Scientist: A glutamate on a strand of our target, an archaeal MoaD/ThiS family protein, is ringed by hydrogen bonds from the starting antibody Fv.

The target sequence is: MRVKVSYIHIIAREIGVKEEEVEVEGNMNLKELLGLLTERHGEAFKKYVYDSDKGEVRGYAIITVNGKIIQRRNVEGVKLAEGDRVFFGIGAAGG

The starting Fv is: VH: QVQLQESGPGLVKPSETLSLTCTVSGFSVSGRNLHWVRQAPGKGLEWLGVIYSGVETSYNTPFTSRLTISVDTSKNQFSLKLSSVTAADTAVYYCARSDVGALDHWGQGTLVTVSS VL: EIVLTQSPDFQSVTPKEKVTITCRASQSVSKNLHWYQQKPDQSPKLLIKHASELVSGIPSRFSGSGSGTDFTLTINSLEAEDAATYYCQQDLGYRDTFGQGTKLEIK

Co-folded model of the target and the binder:
């Protein structure tokens, strides 16, 4: 199945892509997608979104699925579906 | 089925705030990346900014101090506010939706004239 | 800022000819480049996405190629309704940018 991923410009600049389509296996959850994107984009994705060493979403990261904000604790519980749209942003550090 | 339509005043006085609304149908404003683009008469296309997934904005550099893009999920609308307008802001304003970066659906555009 | 420079600015063309429009980016945009057609008093219409993907419903005489900094839109057998202004657009940098446009007129 395919999901559509977009990134806030700060992340997109270091990853080298602003929006992309990602092929994923059926029954993949959001945490598994984070692992896949960490492998695909390396330190750039790990820096802003997902500490793959600790299995934790960065405290400053914002994740939405189809416009719904996903709490960091809930990423394992979010199953992905064909055509789902996932956005990665950064909460204002100073605000 | 997917439609976007701009609405708002066609005439705005200099120094005032230009305010436009895009009403969408066939999708949710919070589930998509939604853009404003303008075109001055006889000129090319100028990207103004985007709201990602109803939560975060990115603005073209010249507009960062004057532009606000926001959503109203209850009305399935997103809006543009451009403060301190001058004659240079006279243009046709388009709202558009992106799909993996490509602007695949556009509104019909609305002309806004800035005149004293 | 990523600047997109199109060539030519204007071209007068004869039906059934092959037309080539180029777009050069000031720095690499990978395949994050899209082509639009705009007819007078109309909204832009997406033709090609991601450098070479023809959008559903667009005639097969349109094609796109390129990656990185050099991109081409080709109309293989021009038709009268193809008279329009064509824009390239990139979506990789801090902001999206458009090329200045290429106007095609029928001779």
């Amino acid at each position: 199945m395919r999901v559509k991923v977009s990134y806030i410009h700060i992340i997109a600049r270091e990853i080298g892509v602003k929006e992309e389509e990602v092929e994923v296996e059926g029954n993949m959850n959001l945490k598994e997608l984070l692992g896949l994107l960490t492998e695909r984009h390396g330190e750039a994705f790990k820096k802003y979104v997902y500490d793959s060493d600790k299995g934790e979403v960065r405290g400053y990261a914002i994740i939405t699925v189809n416009g719904k904000i996903i709490q960091r604790r809930n990423v394992e519980g979010v199953k992905l579906a064909e055509g789902d749209r996932v956005f990665f942003g950064i909460g204002a550090a100073g605000g | 089925q997917v439609q976007l339509q701009e609405s708002g005043p066609g005439l705005v006085k200099p120094s005032e705030t230009l305010s436009l609304t895009c009403t969408v149908s066939g999708f949710s404003v919070s589930g998509r990346n939604l853009h404003w683009v303008r075109q001055a008469p006889g000129k090319g296309l100028e990207w103004l900014g985007v709201i990602y997934s109803g939560v975060e904005t990115s603005y073209n550099t010249p507009f960062t101090s004057r532009l606000t893009i926001s959503v109203d999920t209850s009305k399935n609308q997103f809006s543009l506010k451009l403060s301190s307008v001058t004659a240079a802001d006279t243009a046709v304003y388009y709202c558009a939706r992106s799909d993996v970066g490509a602007l695949d659906h556009w509104g019909q555009g609305t002309l806004v004239t800035v005149s004293s | 800022e990523i600047v997109l420079t199109q060539s030519p600015d204007f071209q007068s063309v004869t039906p059934k000819e092959k037309v080539t429009i180029t777009c050069r980016a000031s720095q690499s945009v990978s395949k994050n480049l899209h082509w639009y057609q705009q007819k007078p008093d109309q909204s832009p219409k997406l033709l090609i996405k991601h450098a070479s993907e023809l959008v559903s419903g667009i005639p097969s005489r349109f094609s796109g190629s390129g990656s990185g900094t050099d991109f081409t839109l080709t109309i293989n057998s021009l038709e009268a309704e193809d008279a329009a202004t064509y824009y390239c657009q990139q979506d990789l940098g801090y902001r999206d940018t458009f090329g200045q446009g290429t106007k095609l007129e029928i001779k």

Colleague: That is E19. Antibody residues carry HC for heavy chain or LC for light chain, unprefixed residues are the target's, and numbering is sequential along each chain. All structures and effects here come from computation, with nothing measured experimentally. Each mutant is built on and compared with the reference, the best design so far.

Scientist: Would the HC Y52D mutant be preferred over the starting design for engaging the target?

Colleague: No, the reference is predicted to bind better. The tyrosine, in CDR-H2, rests against I8 and F87. The mutant cannot be placed reliably, but a short, charged aspartate is presumably a poor replacement for a ring on that hydrophobic patch.

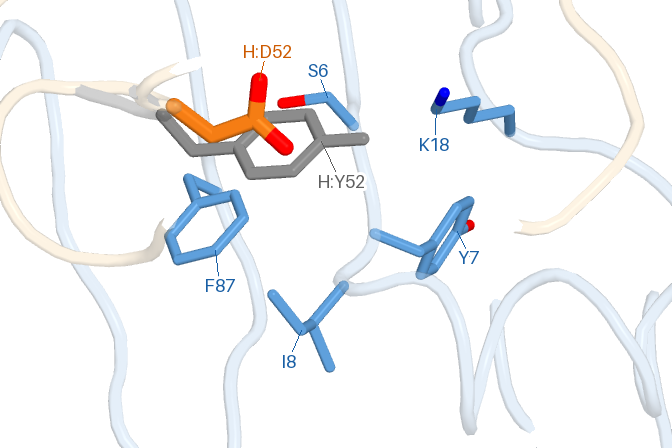
HC Y52D is laid onto the reference pose near I8 and F87, with the old side chain gray, the new one orange and target residues blue. Dashes in these pictures mark polar contacts in a single prediction; the text follows the consensus of the predictions, so the two can differ.

Scientist: Does HC G31E + HC G101L leave affinity intact?

Colleague: No, predicted affinity drops. HC G31 grazes N66, G67 and R85, while the backbone of HC G101 hydrogen-bonds to E19. The mutant's binding geometry is uncertain. Either site may lack room for a side chain, but I cannot separate their effects.

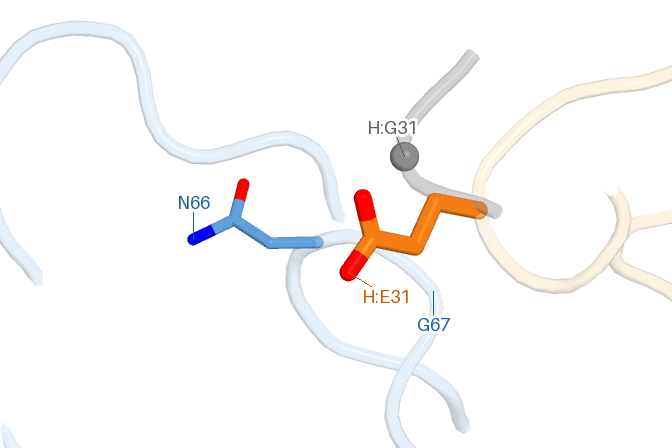
HC G31E is shown beside N66 and G67.

Scientist: Relative to the reference, is LC Y94D a tighter or a looser binder?

Colleague: Tighter in the predictions, so it becomes the reference. The CDR-L3 tyrosine lies against H9 and R13 on a target helix, whereas the aspartate forms a salt bridge with R13. That charge pairing plausibly explains the gain. HC Y52 also picks up contact with S6.

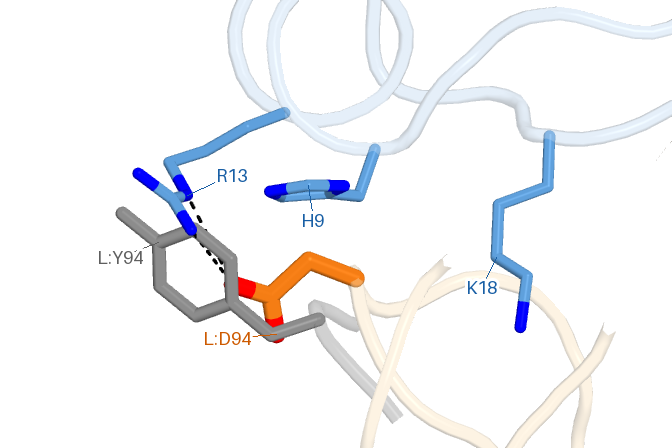
LC Y94D is shown with H9, R13 and K18.

Scientist: What happens to binding when that position changes again, with LC D94R?

Colleague: Binding is predicted to deteriorate sharply, so the aspartate stays. There is no dependable structure, but the substitution replaces the salt-bridge partner of R13 with another positive charge, making repulsion a likely cause.

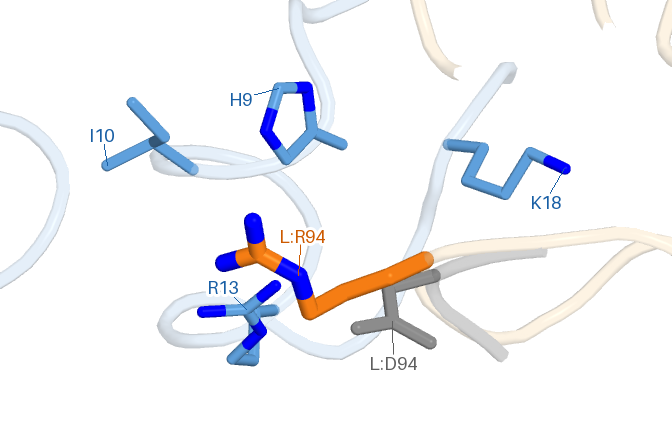
LC D94R is overlaid on the reference pose near H9, R13 and K18.

Scientist: Would HC S53G + HC S58R be preferred over the reference?

Colleague: No, the reference is expected to bind far better. HC S53 hydrogen-bonds to T64 and touches F87, and HC S58 sits against H9 and hydrogen-bonds to it. The mutant's contacts are unresolved. Glycine removes a hydroxyl and arginine may crowd H9, so either could be responsible.

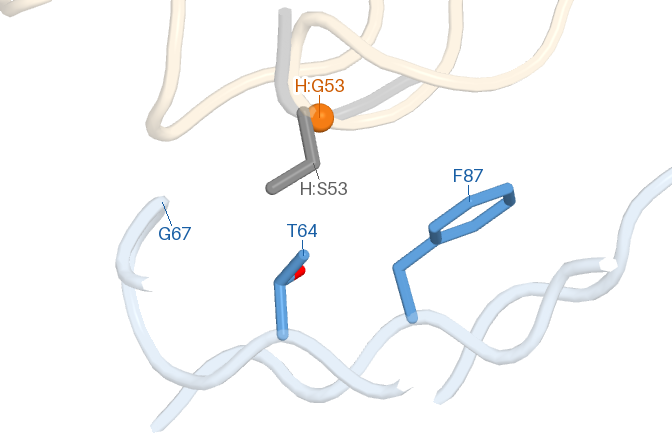
HC S53G is superimposed on the reference pose with T64, G67 and F87.

Scientist: Is affinity unchanged by HC R32Y + HC S98H?

Colleague: No, computed affinity actually increases, and both substitutions carry forward. Tyrosine keeps the arginine's packing against R85 without putting like charges together, which probably helps. Histidine preserves the serine's hydrogen bond to E19 and adds packing there. Elsewhere, HC G31 gains a backbone hydrogen bond to R85, and K18 trades a salt bridge with LC D96 for a hydrogen bond with HC Y52. Neither substitution can take sole credit.

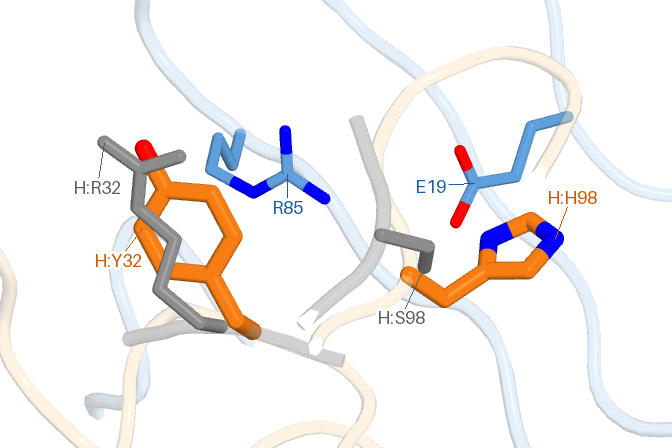
HC R32Y + HC S98H is shown with R85 and E19.

Scientist: Is HC S58D + HC A102G tighter or looser than this reference?

Colleague: Much tighter by prediction, making it the new reference. HC S58 by now only brushes H9, while aspartate packs against it and forms a hydrogen bond, as suits a carboxylate beside a histidine. HC A102 has no lasting target contact, and glycine only skims E19. LC N32 also gains a hydrogen bond to the K18 backbone, and LC L92 meets R13. The aspartate offers the clearer explanation, but glycine might help CDR-H3 settle.

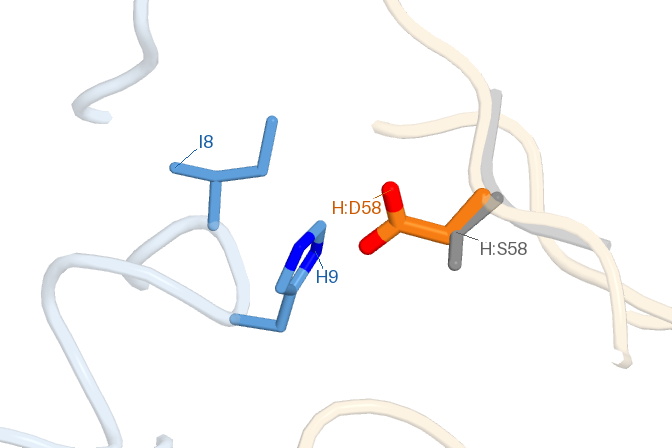
HC S58D is shown next to I8 and H9.

Scientist: How does binding respond to HC Y32M + HC D99N?

Colleague: It is predicted to weaken. Methionine lies against R85 as tyrosine does. However, the salt bridges from HC D99 to K4 and R85 become neutral hydrogen bonds with asparagine, and some packing on E19 and V17 disappears elsewhere. Losing the charge is a plausible cost, though losing the ring may matter too.

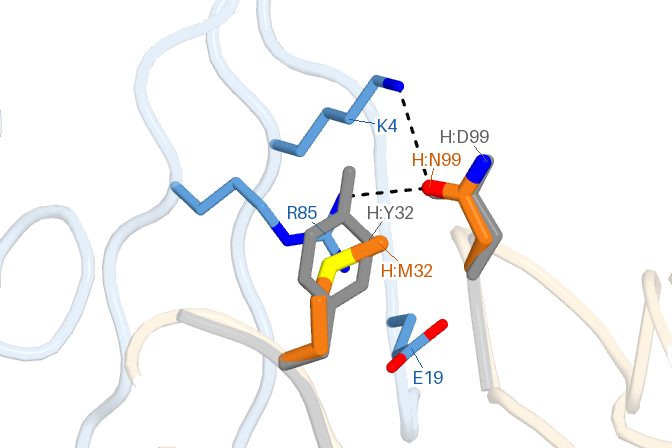
HC Y32M + HC D99N is shown with K4, E19 and R85.

Scientist: Would HC Y32E + LC D91W be favored for engaging the target?

Colleague: No, the reference has the better predicted binding. Glutamate keeps the packing on R85 and adds a salt bridge. Tryptophan retains the aspartate's contact with K18 and packs against E19, removing a like-charge pairing. Those local changes do not explain the decline. Further away, HC S53 loses its hydrogen bond to T64 and HC E56 leaves I62 and G89, suggesting that CDR-H2 fits less well.

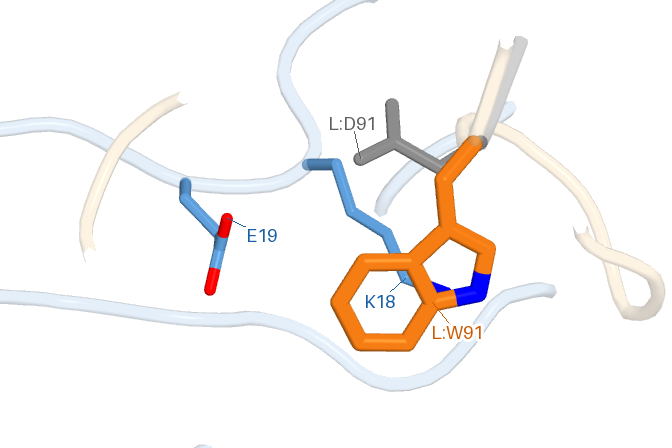
LC D91W is shown beside K18 and E19.

Scientist: Does HC H98S + LC R95P leave affinity where it is?

Colleague: No, modelled affinity rises, and this mutant becomes the reference. The restored serine keeps the hydrogen bond to E19 without the histidine's packing. LC R95 has no persistent target contact, and proline only just reaches H9. HC D99 gains packing on K4, but LC D94 loses its salt bridge with R13. The contacts give no clear reason for the gain, although proline may stiffen CDR-L3 in a useful shape.

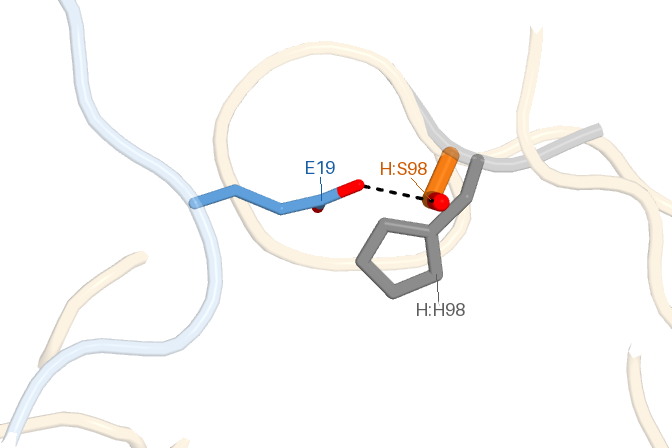
HC H98S is shown with E19.

Scientist: Does HC Y32E + HC D99E bind more tightly or more loosely?

Colleague: More loosely, according to the predictions. HC E32 replaces the tyrosine's packing on R85 with a salt bridge. HC E99 still pairs with K4 but lacks the aspartate's bridge to R85. Both mutants containing HC Y32E fare worse, hinting that R85 is better served by a ring here, though each has another substitution.

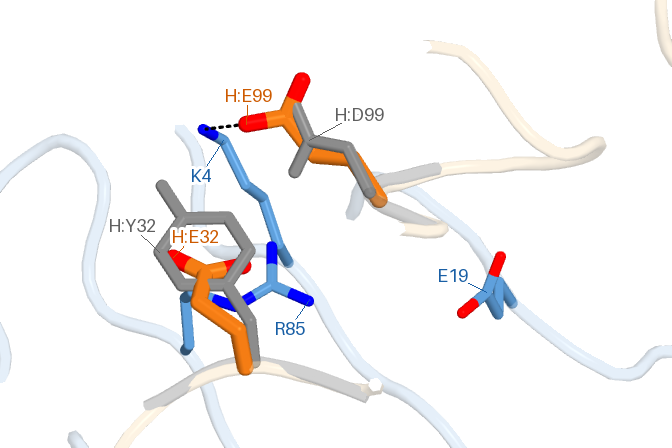
HC Y32E + HC D99E is shown among K4, E19 and R85.

Scientist: What happens when the binder carries HC E56Y?

Colleague: Predicted binding stays about level, and the reference stands. Glutamate lies along I8, I62 and G89 and hydrogen-bonds to the I90 backbone. Tyrosine covers I8, I62 and F87 without that bond, while HC V55 loses contact with T64 and F87. The new packing seems roughly to offset the losses.

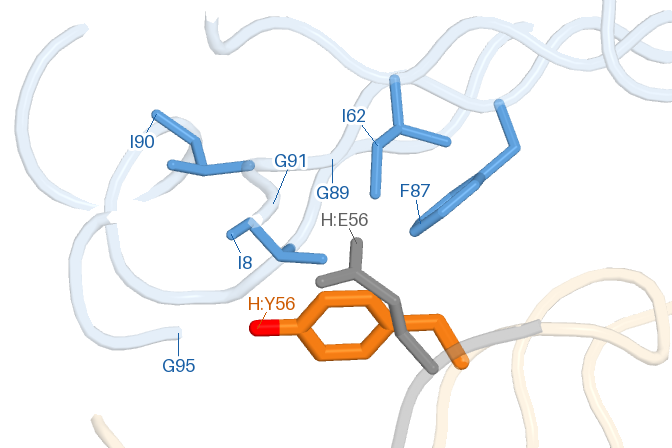
HC E56Y is shown with I8, I62, F87, G89 and I90.

Scientist: Would HC V100R be preferred over the reference?

Colleague: No, the reference is predicted to bind far better. Valine nestles against K4, E20 and E21. Arginine makes a salt bridge with E21 but brings its positive charge close to K4, and HC N33 loses its hydrogen bond to E19. Repulsion and a disturbed fit probably outweigh the new pairing.

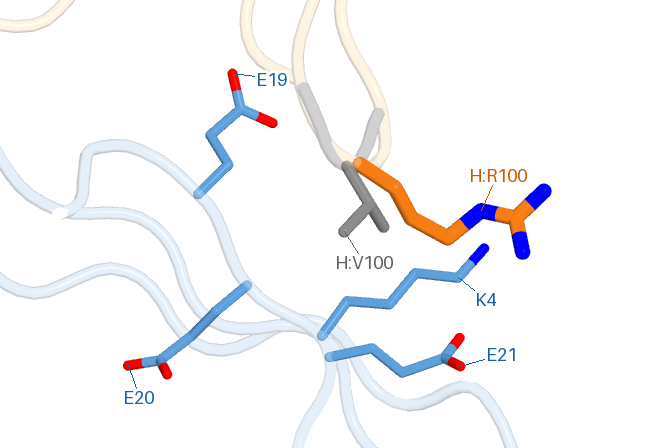
HC V100R is shown with K4, E19, E20 and E21.

Scientist: Is affinity intact with HC G31D + HC G101E?

Colleague: No, computed affinity drops steeply. The glycines use their backbones for hydrogen bonds, HC G31 to R85 and HC G101 to E19. No trustworthy pose emerges for the mutant, but an acid beside E19 could be repelled. Since the earlier replacement of this pair also fares worse, space or backbone flexibility may matter at one or both sites.

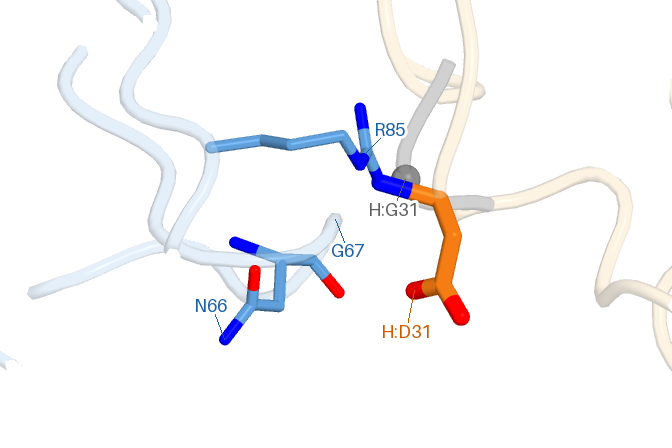
HC G31D is shown near N66, G67 and R85.

Scientist: Is HC E56M + LC D96Q a tighter or a looser binder?

Colleague: Neither; predicted affinity roughly matches the reference, which is kept. Methionine holds the glutamate's packing on I8, I62 and G89 and adds F87, but gives up the bond to the I90 backbone. LC D96 hydrogen-bonds to H9, whereas glutamine merely grazes K18. Either these bonds contribute little or the added packing compensates.

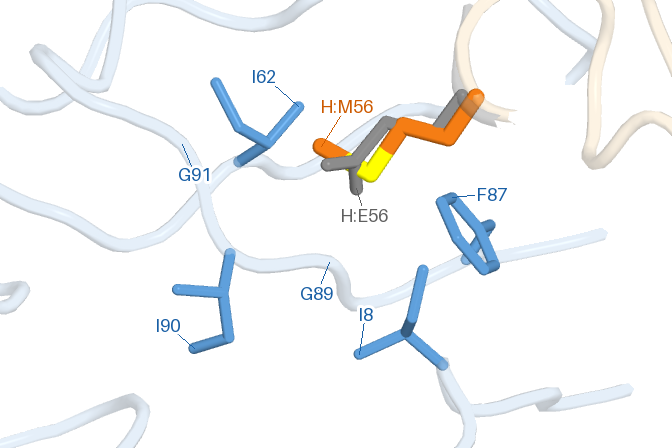
HC E56M is shown against I8, I62, F87, G89 and I90.

Scientist: What does HC Y52W + HC D99K do to binding?

Colleague: Binding is expected to deteriorate greatly. HC Y52 now packs against I8, K18 and F87 and hydrogen-bonds to H9 and K18, while HC D99 pairs with K4 and R85. The mutant's placement is unclear. Tryptophan is bulkier and lacks the hydroxyl, and lysine would face positive charges, so both could contribute.

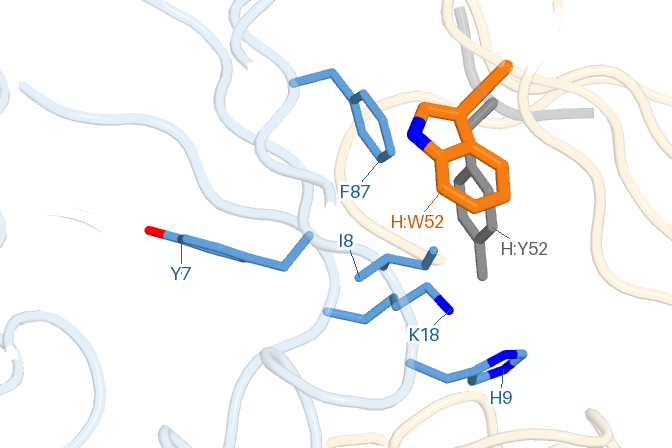
HC Y52W is laid onto the reference pose beside I8, H9, K18 and F87.

Scientist: Would HC Y52G + LC G93T engage the target better than the reference?

Colleague: No, predicted binding is weaker. Of the tyrosine's packing and hydrogen bonds, glycine retains only a faint touch on F87. LC G93 has a backbone hydrogen bond to H9, while threonine just brushes H9 and R13. HC E56 also shifts its packing from I62 to I90. The missing ring is a likely cost, but its effect is not isolated.

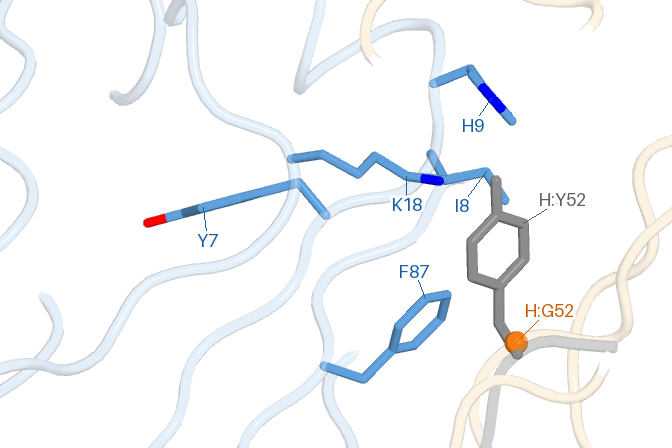
HC Y52G is shown with I8, H9, K18 and F87.

Scientist: Which design comes out best overall?

Colleague: The current reference, which is predicted to bind far better than the start and has a confidently modelled interface. It carries HC R32Y + HC S58D + HC A102G + LC Y94D + LC R95P, with HC S98 back as it began.

Its sequence is: VH: QVQLQESGPGLVKPSETLSLTCTVSGFSVSGYNLHWVRQAPGKGLEWLGVIYSGVETDYNTPFTSRLTISVDTSKNQFSLKLSSVTAADTAVYYCARSDVGGLDHWGQGTLVTVSS VL: EIVLTQSPDFQSVTPKEKVTITCRASQSVSKNLHWYQQKPDQSPKLLIKHASELVSGIPSRFSGSGSGTDFTLTINSLEAEDAATYYCQQDLGDPDTFGQGTKLEIK

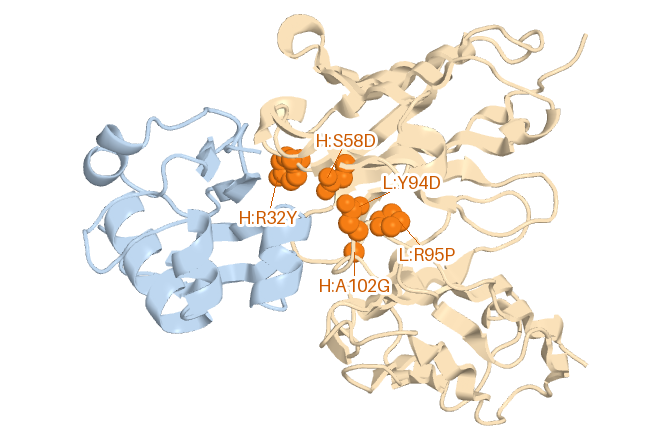
The whole final complex is shown with the target pale blue, the binder pale orange and side chains that differ from the start as orange spheres.

Scientist: So what does this target want from a binder?

Colleague: Along its charged strands, the predictions favor an aspartate, HC D99, pairing with K4 and R85, a neutral ring at HC Y32 against R85, and compact HC V100 beside K4, E20 and E21. E19 takes hydrogen bonds from HC N33, HC S98 and the backbone of HC G101.

On the hydrophobic patch, they favor HC Y52 over I8 and F87, with the hydroxyl of HC S53 reaching T64. HC E56 is more tolerant, accepting other long side chains that cover I8 and I62. Near the helix bearing H9 and R13, the preferred designs have short acids, HC D58 and LC D94, although the latter ends up packing on H9 without its salt bridge.

The predictions argue against arginine in place of LC D94 or HC V100, and against stripping the ring from HC Y52. With less certainty, because the substitutions come in pairs, they discourage altering HC D99 or adding side chains at HC G31 and HC G101. They also warn against gaining a salt bridge at the expense of existing packing and hydrogen bonds.